# Nanobody variants against an N-acetyltransferase

The surface covered by this nanobody lay near the C-terminus of its target, an N-acetyltransferase, and consisted mostly of helices, with some strand and loop alongside. Plausible as they may seem, all structures and binding effects described here were computed, and none was measured.

Target sequence: MATEFSDQTDASRYAMHVDGELVGVLDYRILGDSISLTRAFTVPHHRGKGYAAQLVEYAVGEIEKGGTLRIVPMCWYVADWFEAHPDRAALLQRRAG

Starting nanobody (VHH, 118 residues): QVQLQESGGGLVQAGGSLRLSCAASGYTVSSYISGWYRQAPGKEREFVAAINSKGSTHYADSVKGRFTISRDNAKNTVYLQMNSLKPEDTAVYYCAAANVRTTYGIYWGQGTQVTVSS

Computed backbone of the complex, before any changes:
Amino acid sequence: MATEFSDQTDASRYAMHVDGELVGVLDYRILGDSISLTRAFTVPHHRGKGYAAQLVEYAVGEIEKGGTLRIVPMCWYVADWFEAHPDRAALLQRRAG
Amino acid sequence: QVQLQESGGGLVQAGGSLRLSCAASGYTVSSYISGWYRQAPGKEREFVAAINSKGSTHYADSVKGRFTISRDNAKNTVYLQMNSLKPEDTAVYYCAAANVRTTYGIYWGQGTQVTVSS
């Protein structure tokens, strides 16, 4: 099983593929110092396997490495993810570079 | 205005205990993620403990089993019970609060010093 994560910047989304098949996306919008995570979508056939959570974890990690953006959880799934991972709540604050 | 005020810090011998308090005003603690962070001299601020709006708790590995976060919704206050303290726990401790449904980010208190002597 080959799992691949990517930042599809032209489509403003993070994507997850398993064995070459798209299983989910996480849409974003960057405005100023903020990245809003606006929609989490898992392909219906692939739901219930934890893919959305893995994709959010990937996206949050990439944003953290970037070091300058604060996360705005604009969709309920991402907001619930931060409730389940409150140790990551510092990423909701603007960080100087 | 949102305000967070830490108290309960001080000097304690290794093996001892302290209880930190974070009194909140301007918001309801049960609607927020509440947390404790600490910063030792020359180090980056690090996560210690958090309690989410549903009451679920999370701890850094270095404090798990020794520290307990809790909250009292009637007093609008968050606590950190620190037991079996070690010199490496010496730091300024900060209370923090975040609402995941707002764009305001995270609010910080001014910090309270905890010093653990050997």

Residues are numbered sequentially along each chain, without an antibody numbering scheme. Every mutation was made in the nanobody, and each variant was built on and compared with the baseline, the best design up to that point.

## 1. Ile33Pro

Ile33, in CDR1, rested against the target's Glu83 and Pro86. Replacing it with proline gave a large predicted loss, and the variant could not be placed reliably on the target. Proline lacks isoleucine's reach and a backbone NH, so both packing and local structure may have suffered.

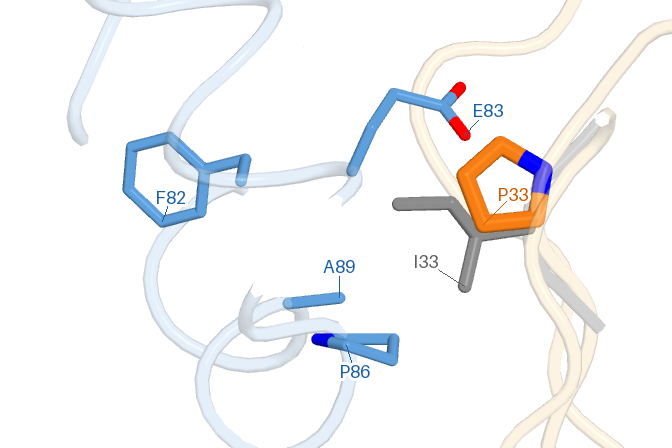
Ile33Pro overlaid on the earlier pose, with the old side chain gray, the new one orange, and target residues Phe82, Glu83, Pro86 and Ala89 blue. The close-ups each come from a single predicted structure, whose polar contacts are dashed; the description keeps to bonds found in a majority of the models.

## 2. Thr103Ser

In CDR3, Thr103 hydrogen-bonded through its backbone to the target's Arg70. The switch to serine was predicted to be harmless, with no clear advantage. That bond persisted, as suited a contact made without the side chain, and the nanobody's Val100 picked up target Phe82. The baseline kept threonine.

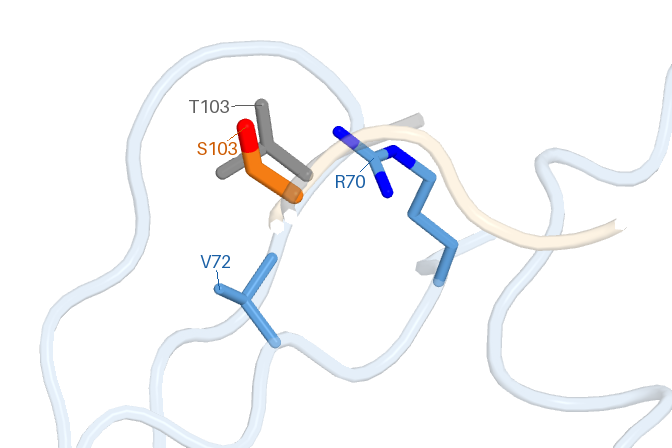
Thr103Ser beside target residues Arg70 and Val72.

## 3. Ser53Asn

Ser53 of CDR2 used both its backbone and its hydroxyl to hydrogen-bond with the target's Glu83. With asparagine here, the variant came out behind in the prediction. The side-chain bond remained but the backbone bond disappeared, perhaps because the longer residue displaced the loop. New contacts from the nanobody's Val100 to Phe82, and a salt bridge from its Arg101 to Glu83, did not compensate.

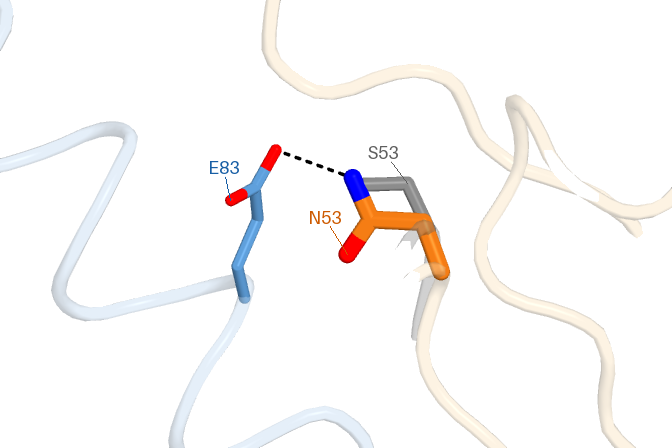
Ser53Asn next to the target's Glu83.

## 4. Asn52Arg

The neighboring Asn52 lay against target Glu83 and hydrogen-bonded to its backbone. Arginine in its place was predicted to impair binding severely, leaving no dependable pose. Although its charge complements glutamate, arginine was probably too long to reproduce the close fit of a short amide.

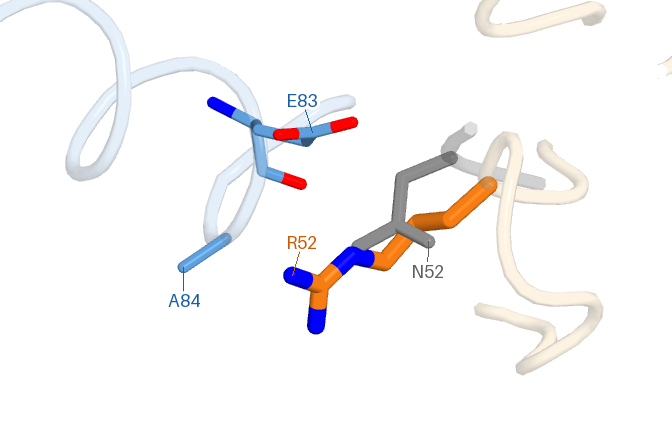
Asn52Arg with target residues Glu83 and Ala84.

## 5. Ser53Thr and Ile106Leu

This variant combined threonine at Ser53, the hydrogen-bond partner of target Glu83, with leucine at CDR3's Ile106, which touched target Gln93. It came out ahead in the prediction and became the baseline.

Thr53 preserved serine's hydrogen bonds and added packing against Glu83, while Leu106 reached Ala89 and Ala90 as well as Gln93. The nanobody's Asn52 also met Pro86, and its Thr103 met Val72. Closer packing without loss of polar contacts was a likely explanation, though neither mutation could be credited alone.

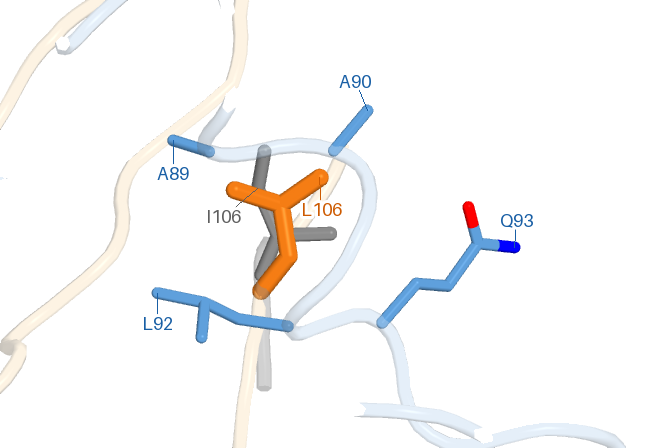
Ile106Leu among target residues Ala89, Ala90, Leu92 and Gln93.

## 6. Leu106Met

Leu106, lying across the target's Ala89, Ala90 and Gln93, was exchanged for methionine. Predicted binding was essentially unchanged, and leucine stayed. Methionine retained Ala90 and Gln93 but not Ala89, and the nanobody's His58 lost its hydrogen bond to the Ala84 backbone. The site appeared to accept either hydrophobic shape.

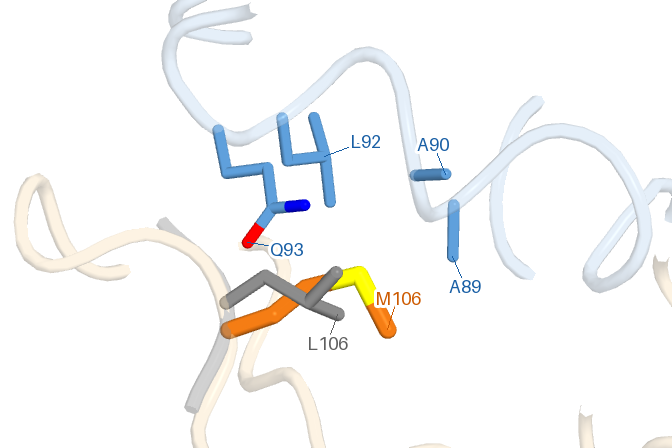
Leu106Met near target residues Ala89, Ala90, Leu92 and Gln93.

## 7. Arg101Asn

Arg101 in CDR3 formed a salt bridge with the target's Asp80. The asparagine variant was predicted to bind much more weakly. Asn101 only grazed Ala79, and in CDR2 the Asn52 contact with Pro86 and the His58 bond to Ala84 were lost. A short, neutral side chain presumably could not replace arginine's reach and charge.

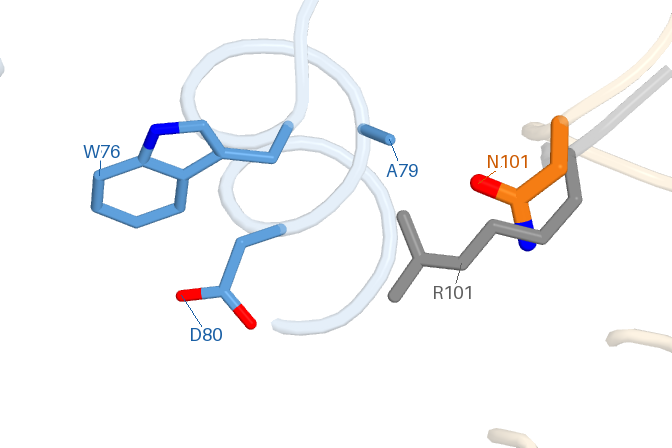
Arg101Asn with the target's Trp76, Ala79 and Asp80.

## 8. Ile33Trp

Tryptophan was introduced at Ile33, which sat on target Glu83 and Pro86. The result was a large predicted loss, with no trustworthy model of the complex. The indole ring probably needed more room than this part of the helical surface offered.

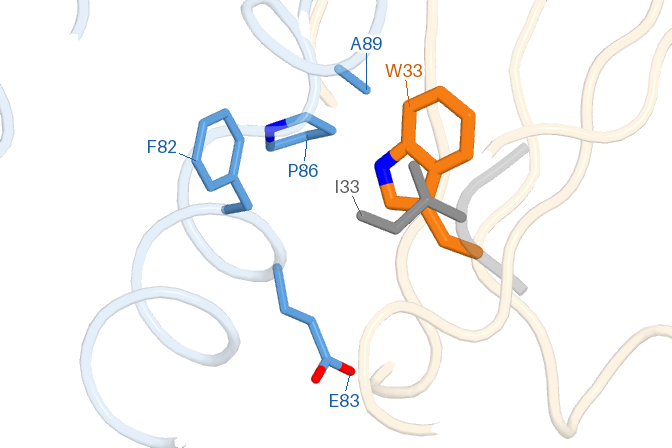
Ile33Trp beside target residues Phe82, Glu83, Pro86 and Ala89.

## 9. Asn99Ser

Asn99, in CDR3, had no consistent contact with the target. Serine there was predicted to improve binding and was carried forward.

Ser99 itself merely brushed Leu92, but contacts shifted further along the loop. The nanobody's Tyr104 took over the backbone hydrogen bond to Arg70 from Thr103 and settled against Val72 and Pro73. Thr103 left Val72, and Asn52 left Pro86. The benefit thus seemed indirect, with the smaller residue perhaps letting CDR3 sit differently.

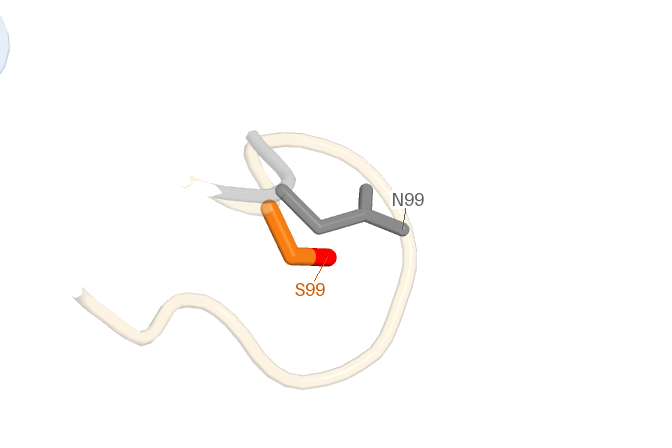
Asn99Ser, with no target residue close enough to be drawn.

## 10. Asn52Ser and Arg101Lys

Serine replaced Asn52, which bonded to the backbone of target Glu83. Lysine replaced Arg101, which paired with Asp80 and leaned on Trp76 and Ala79. Together they came out far behind in the prediction.

Ser52 still touched Glu83 but lacked the hydrogen bond, Lys101 made no lasting contact, and the nanobody's Val100 lost its packing on Glu83. Keeping a positive charge had not preserved the salt bridge, though either mutation could have driven the decline.

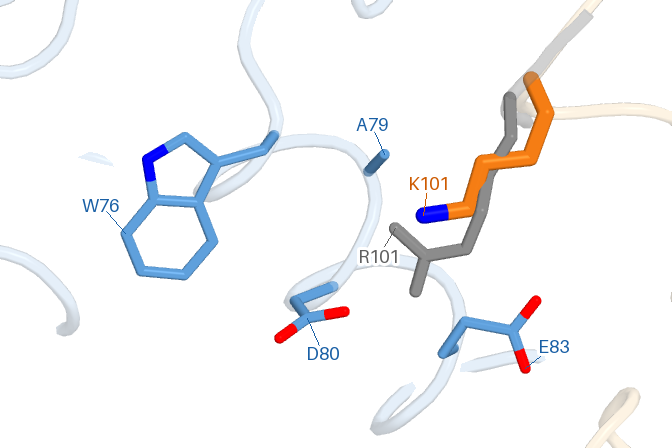
Arg101Lys with target residues Trp76, Ala79, Asp80 and Glu83.

## 11. Thr53His and Tyr104Met

Thr53, bonded to and packed against target Glu83, became histidine. Tyr104, which covered Val72, Pro73 and Met74 and bonded to Arg70 through its backbone, became methionine. The pair was predicted to be very harmful, and no reliable pose emerged. Histidine may have crowded Glu83, or methionine may have been a poor substitute for a flat ring; the effects could not be separated.

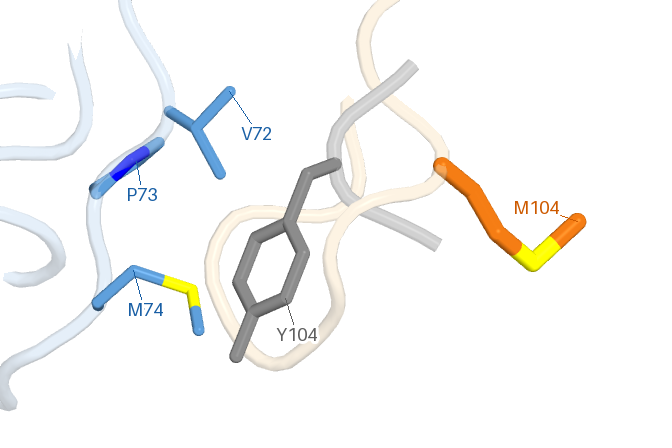
Tyr104Met alongside the target's Val72, Pro73 and Met74.

## 12. Asn52Gly

Glycine removed the side chain with which Asn52 packed on target Glu83 and bonded to its backbone. Predicted binding fell sharply. Gly52 made only glancing contact with Glu83 and Pro86, and the adjacent Thr53 lost its backbone bond to Glu83. New packing of the nanobody's Ile33 on Phe82 and His58 on Asp87 did not make up the difference. Asparagine probably helped position the loop as well as gripping the target.

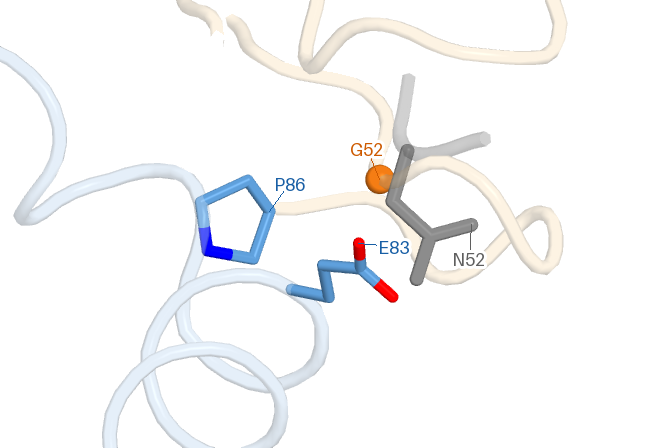
Asn52Gly near target residues Glu83 and Pro86.

## 13. Ile33Ala

Ile33, still against the target's Glu83 and Pro86, was shortened to alanine. This variant was predicted to bind far more weakly and had no well-defined pose. Alanine likely left a gap. Together with the proline and tryptophan results, this suggested a need for a particular size and shape.

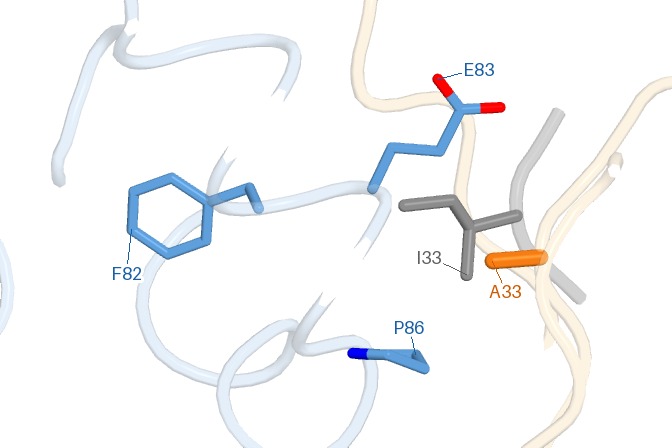
Ile33Ala with the target's Phe82, Glu83 and Pro86.

## 14. Ile33Phe and Tyr104Gly

Phenylalanine took the place of Ile33 over target Glu83 and Pro86, while glycine removed the Tyr104 ring from Val72, Pro73 and Met74. A large predicted loss followed, and the binding arrangement was left unresolved. Crowding at position 33, lost packing at 104 and a looser CDR3 were all possible causes.

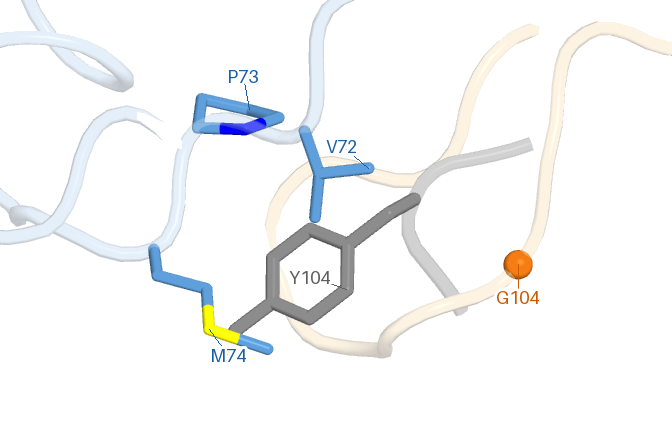
Tyr104Gly superimposed on the earlier pose, with target residues Val72, Pro73 and Met74.

## 15. Ala50Arg and Tyr104Phe

Ala50 of CDR2, which touched target Pro86, was changed to arginine, and Tyr104, on the target's Val72 to Met74 stretch, to phenylalanine. The combination was predicted to impair binding greatly and yielded no convincing complex. Forcing arginine into alanine's space seemed the likelier problem, since phenylalanine kept the ring, but a role for the tyrosine hydroxyl could not be excluded.

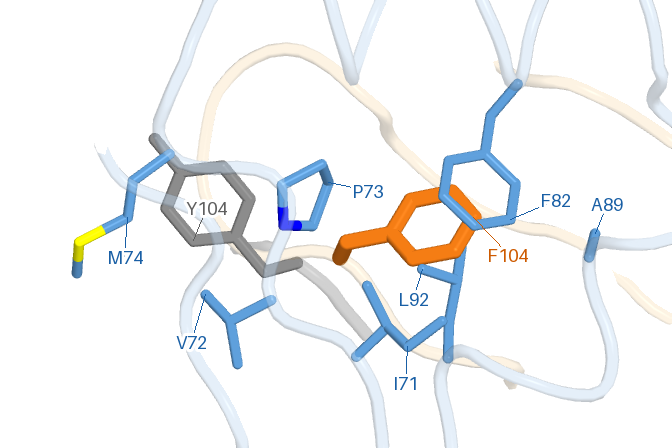
Tyr104Phe overlaid on the earlier pose, with target residues including Val72, Pro73, Met74 and Phe82.

## 16. Asn52Asp

Asn52, hydrogen-bonded to the backbone of target Glu83, was swapped for the similarly shaped aspartate. The variant finished far behind in the prediction. Asp52 put a negative charge close to Glu83 and lacked the amide's hydrogen-bond donor, both plausible reasons for the loss. The nanobody's His58 also lost its bond to Ala84, although framework Tyr37 gained one to the Pro86 backbone.

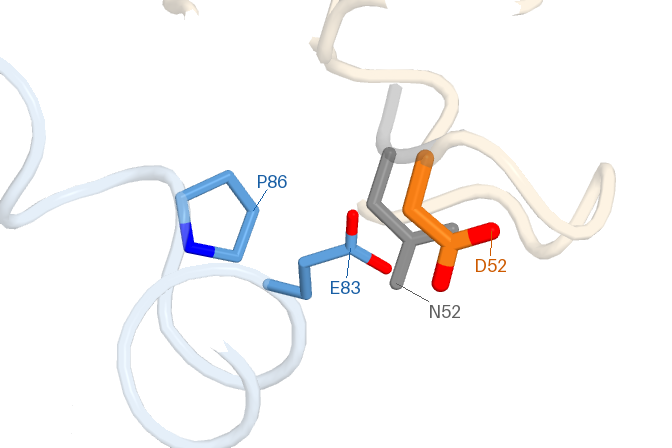
Asn52Asp beside target residues Glu83 and Pro86.

## 17. Ala50Thr

Threonine was placed at Ala50, whose methyl group met the target's Pro86. The change was predicted to be strongly harmful, and the nanobody's placement became uncertain. As with the arginine-containing variant, the likely reading was that there was little room for anything larger than alanine.

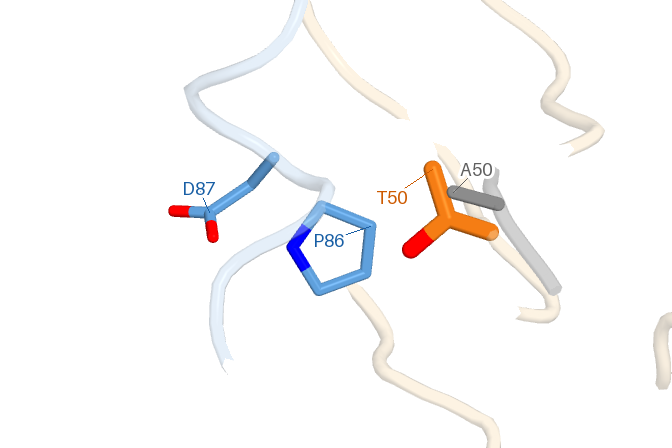
Ala50Thr next to the target's Pro86 and Asp87.

## 18. Gly105Arg

Gly105 in CDR3, which had no regular target partner, was mutated to arginine. This brought a predicted gain, and the variant became the baseline. Arg105 only skimmed the target's Arg70 and Leu92, while the nanobody's Ile33 added packing on Phe82. These contacts did not clearly explain the result, though replacing a flexible glycine may have steadied the loop.

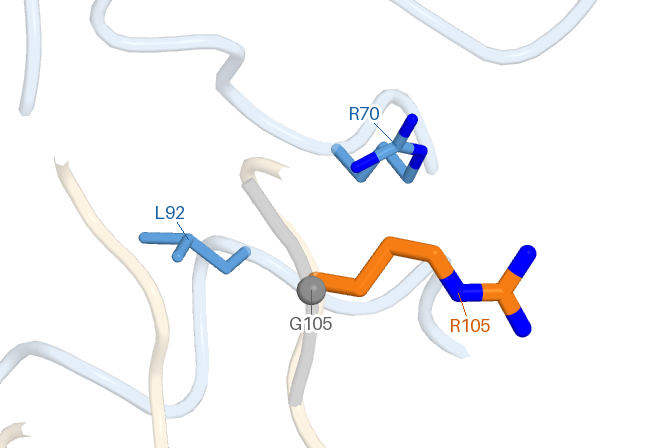
Gly105Arg with target residues Arg70 and Leu92.

## The final design

The best design overall carried Ser53Thr, Asn99Ser, Gly105Arg and Ile106Leu. It came out far ahead of the starting nanobody in the prediction, with a confidently modelled interface.

Final sequence: QVQLQESGGGLVQAGGSLRLSCAASGYTVSSYISGWYRQAPGKEREFVAAINTKGSTHYADSVKGRFTISRDNAKNTVYLQMNSLKPEDTAVYYCAAASVRTTYRLYWGQGTQVTVSS

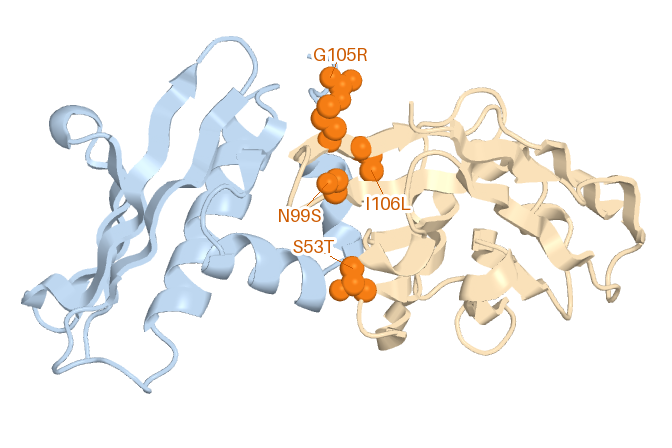
The final complex, with the target pale blue, the nanobody pale orange, and side chains that differ from the start shown as orange spheres.

## What this target wants from a binder

The predictions favored a close fit around the target's Glu83 and Pro86. On the nanobody, that meant a medium-sized, branched hydrophobe at Ile33, a very small side chain at Ala50, a neutral amide at Asn52, and a small hydroxyl-bearing residue at position 53. They also favored arginine at 101, opposite the target's Asp80.

Tyr104 covered the target's Val72 to Met74 in the model, though it was never mutated alone and its requirements remained uncertain. Leucine and methionine at 106 served about equally against Ala90 and Gln93. Serine at 99 and arginine at 105 were favored despite little direct contact, possibly through their effect on CDR3. The nanobody's Tyr37, Phe47, His58, Val100 and Trp108 completed the interface but went untested.

The predictions argued against proline, alanine or a bulky ring at 33, added bulk at 50, asparagine at 53, and a short neutral residue at 101. Every replacement tried for Asn52 was also disfavored, including aspartate, which set like charges together at the target's Glu83.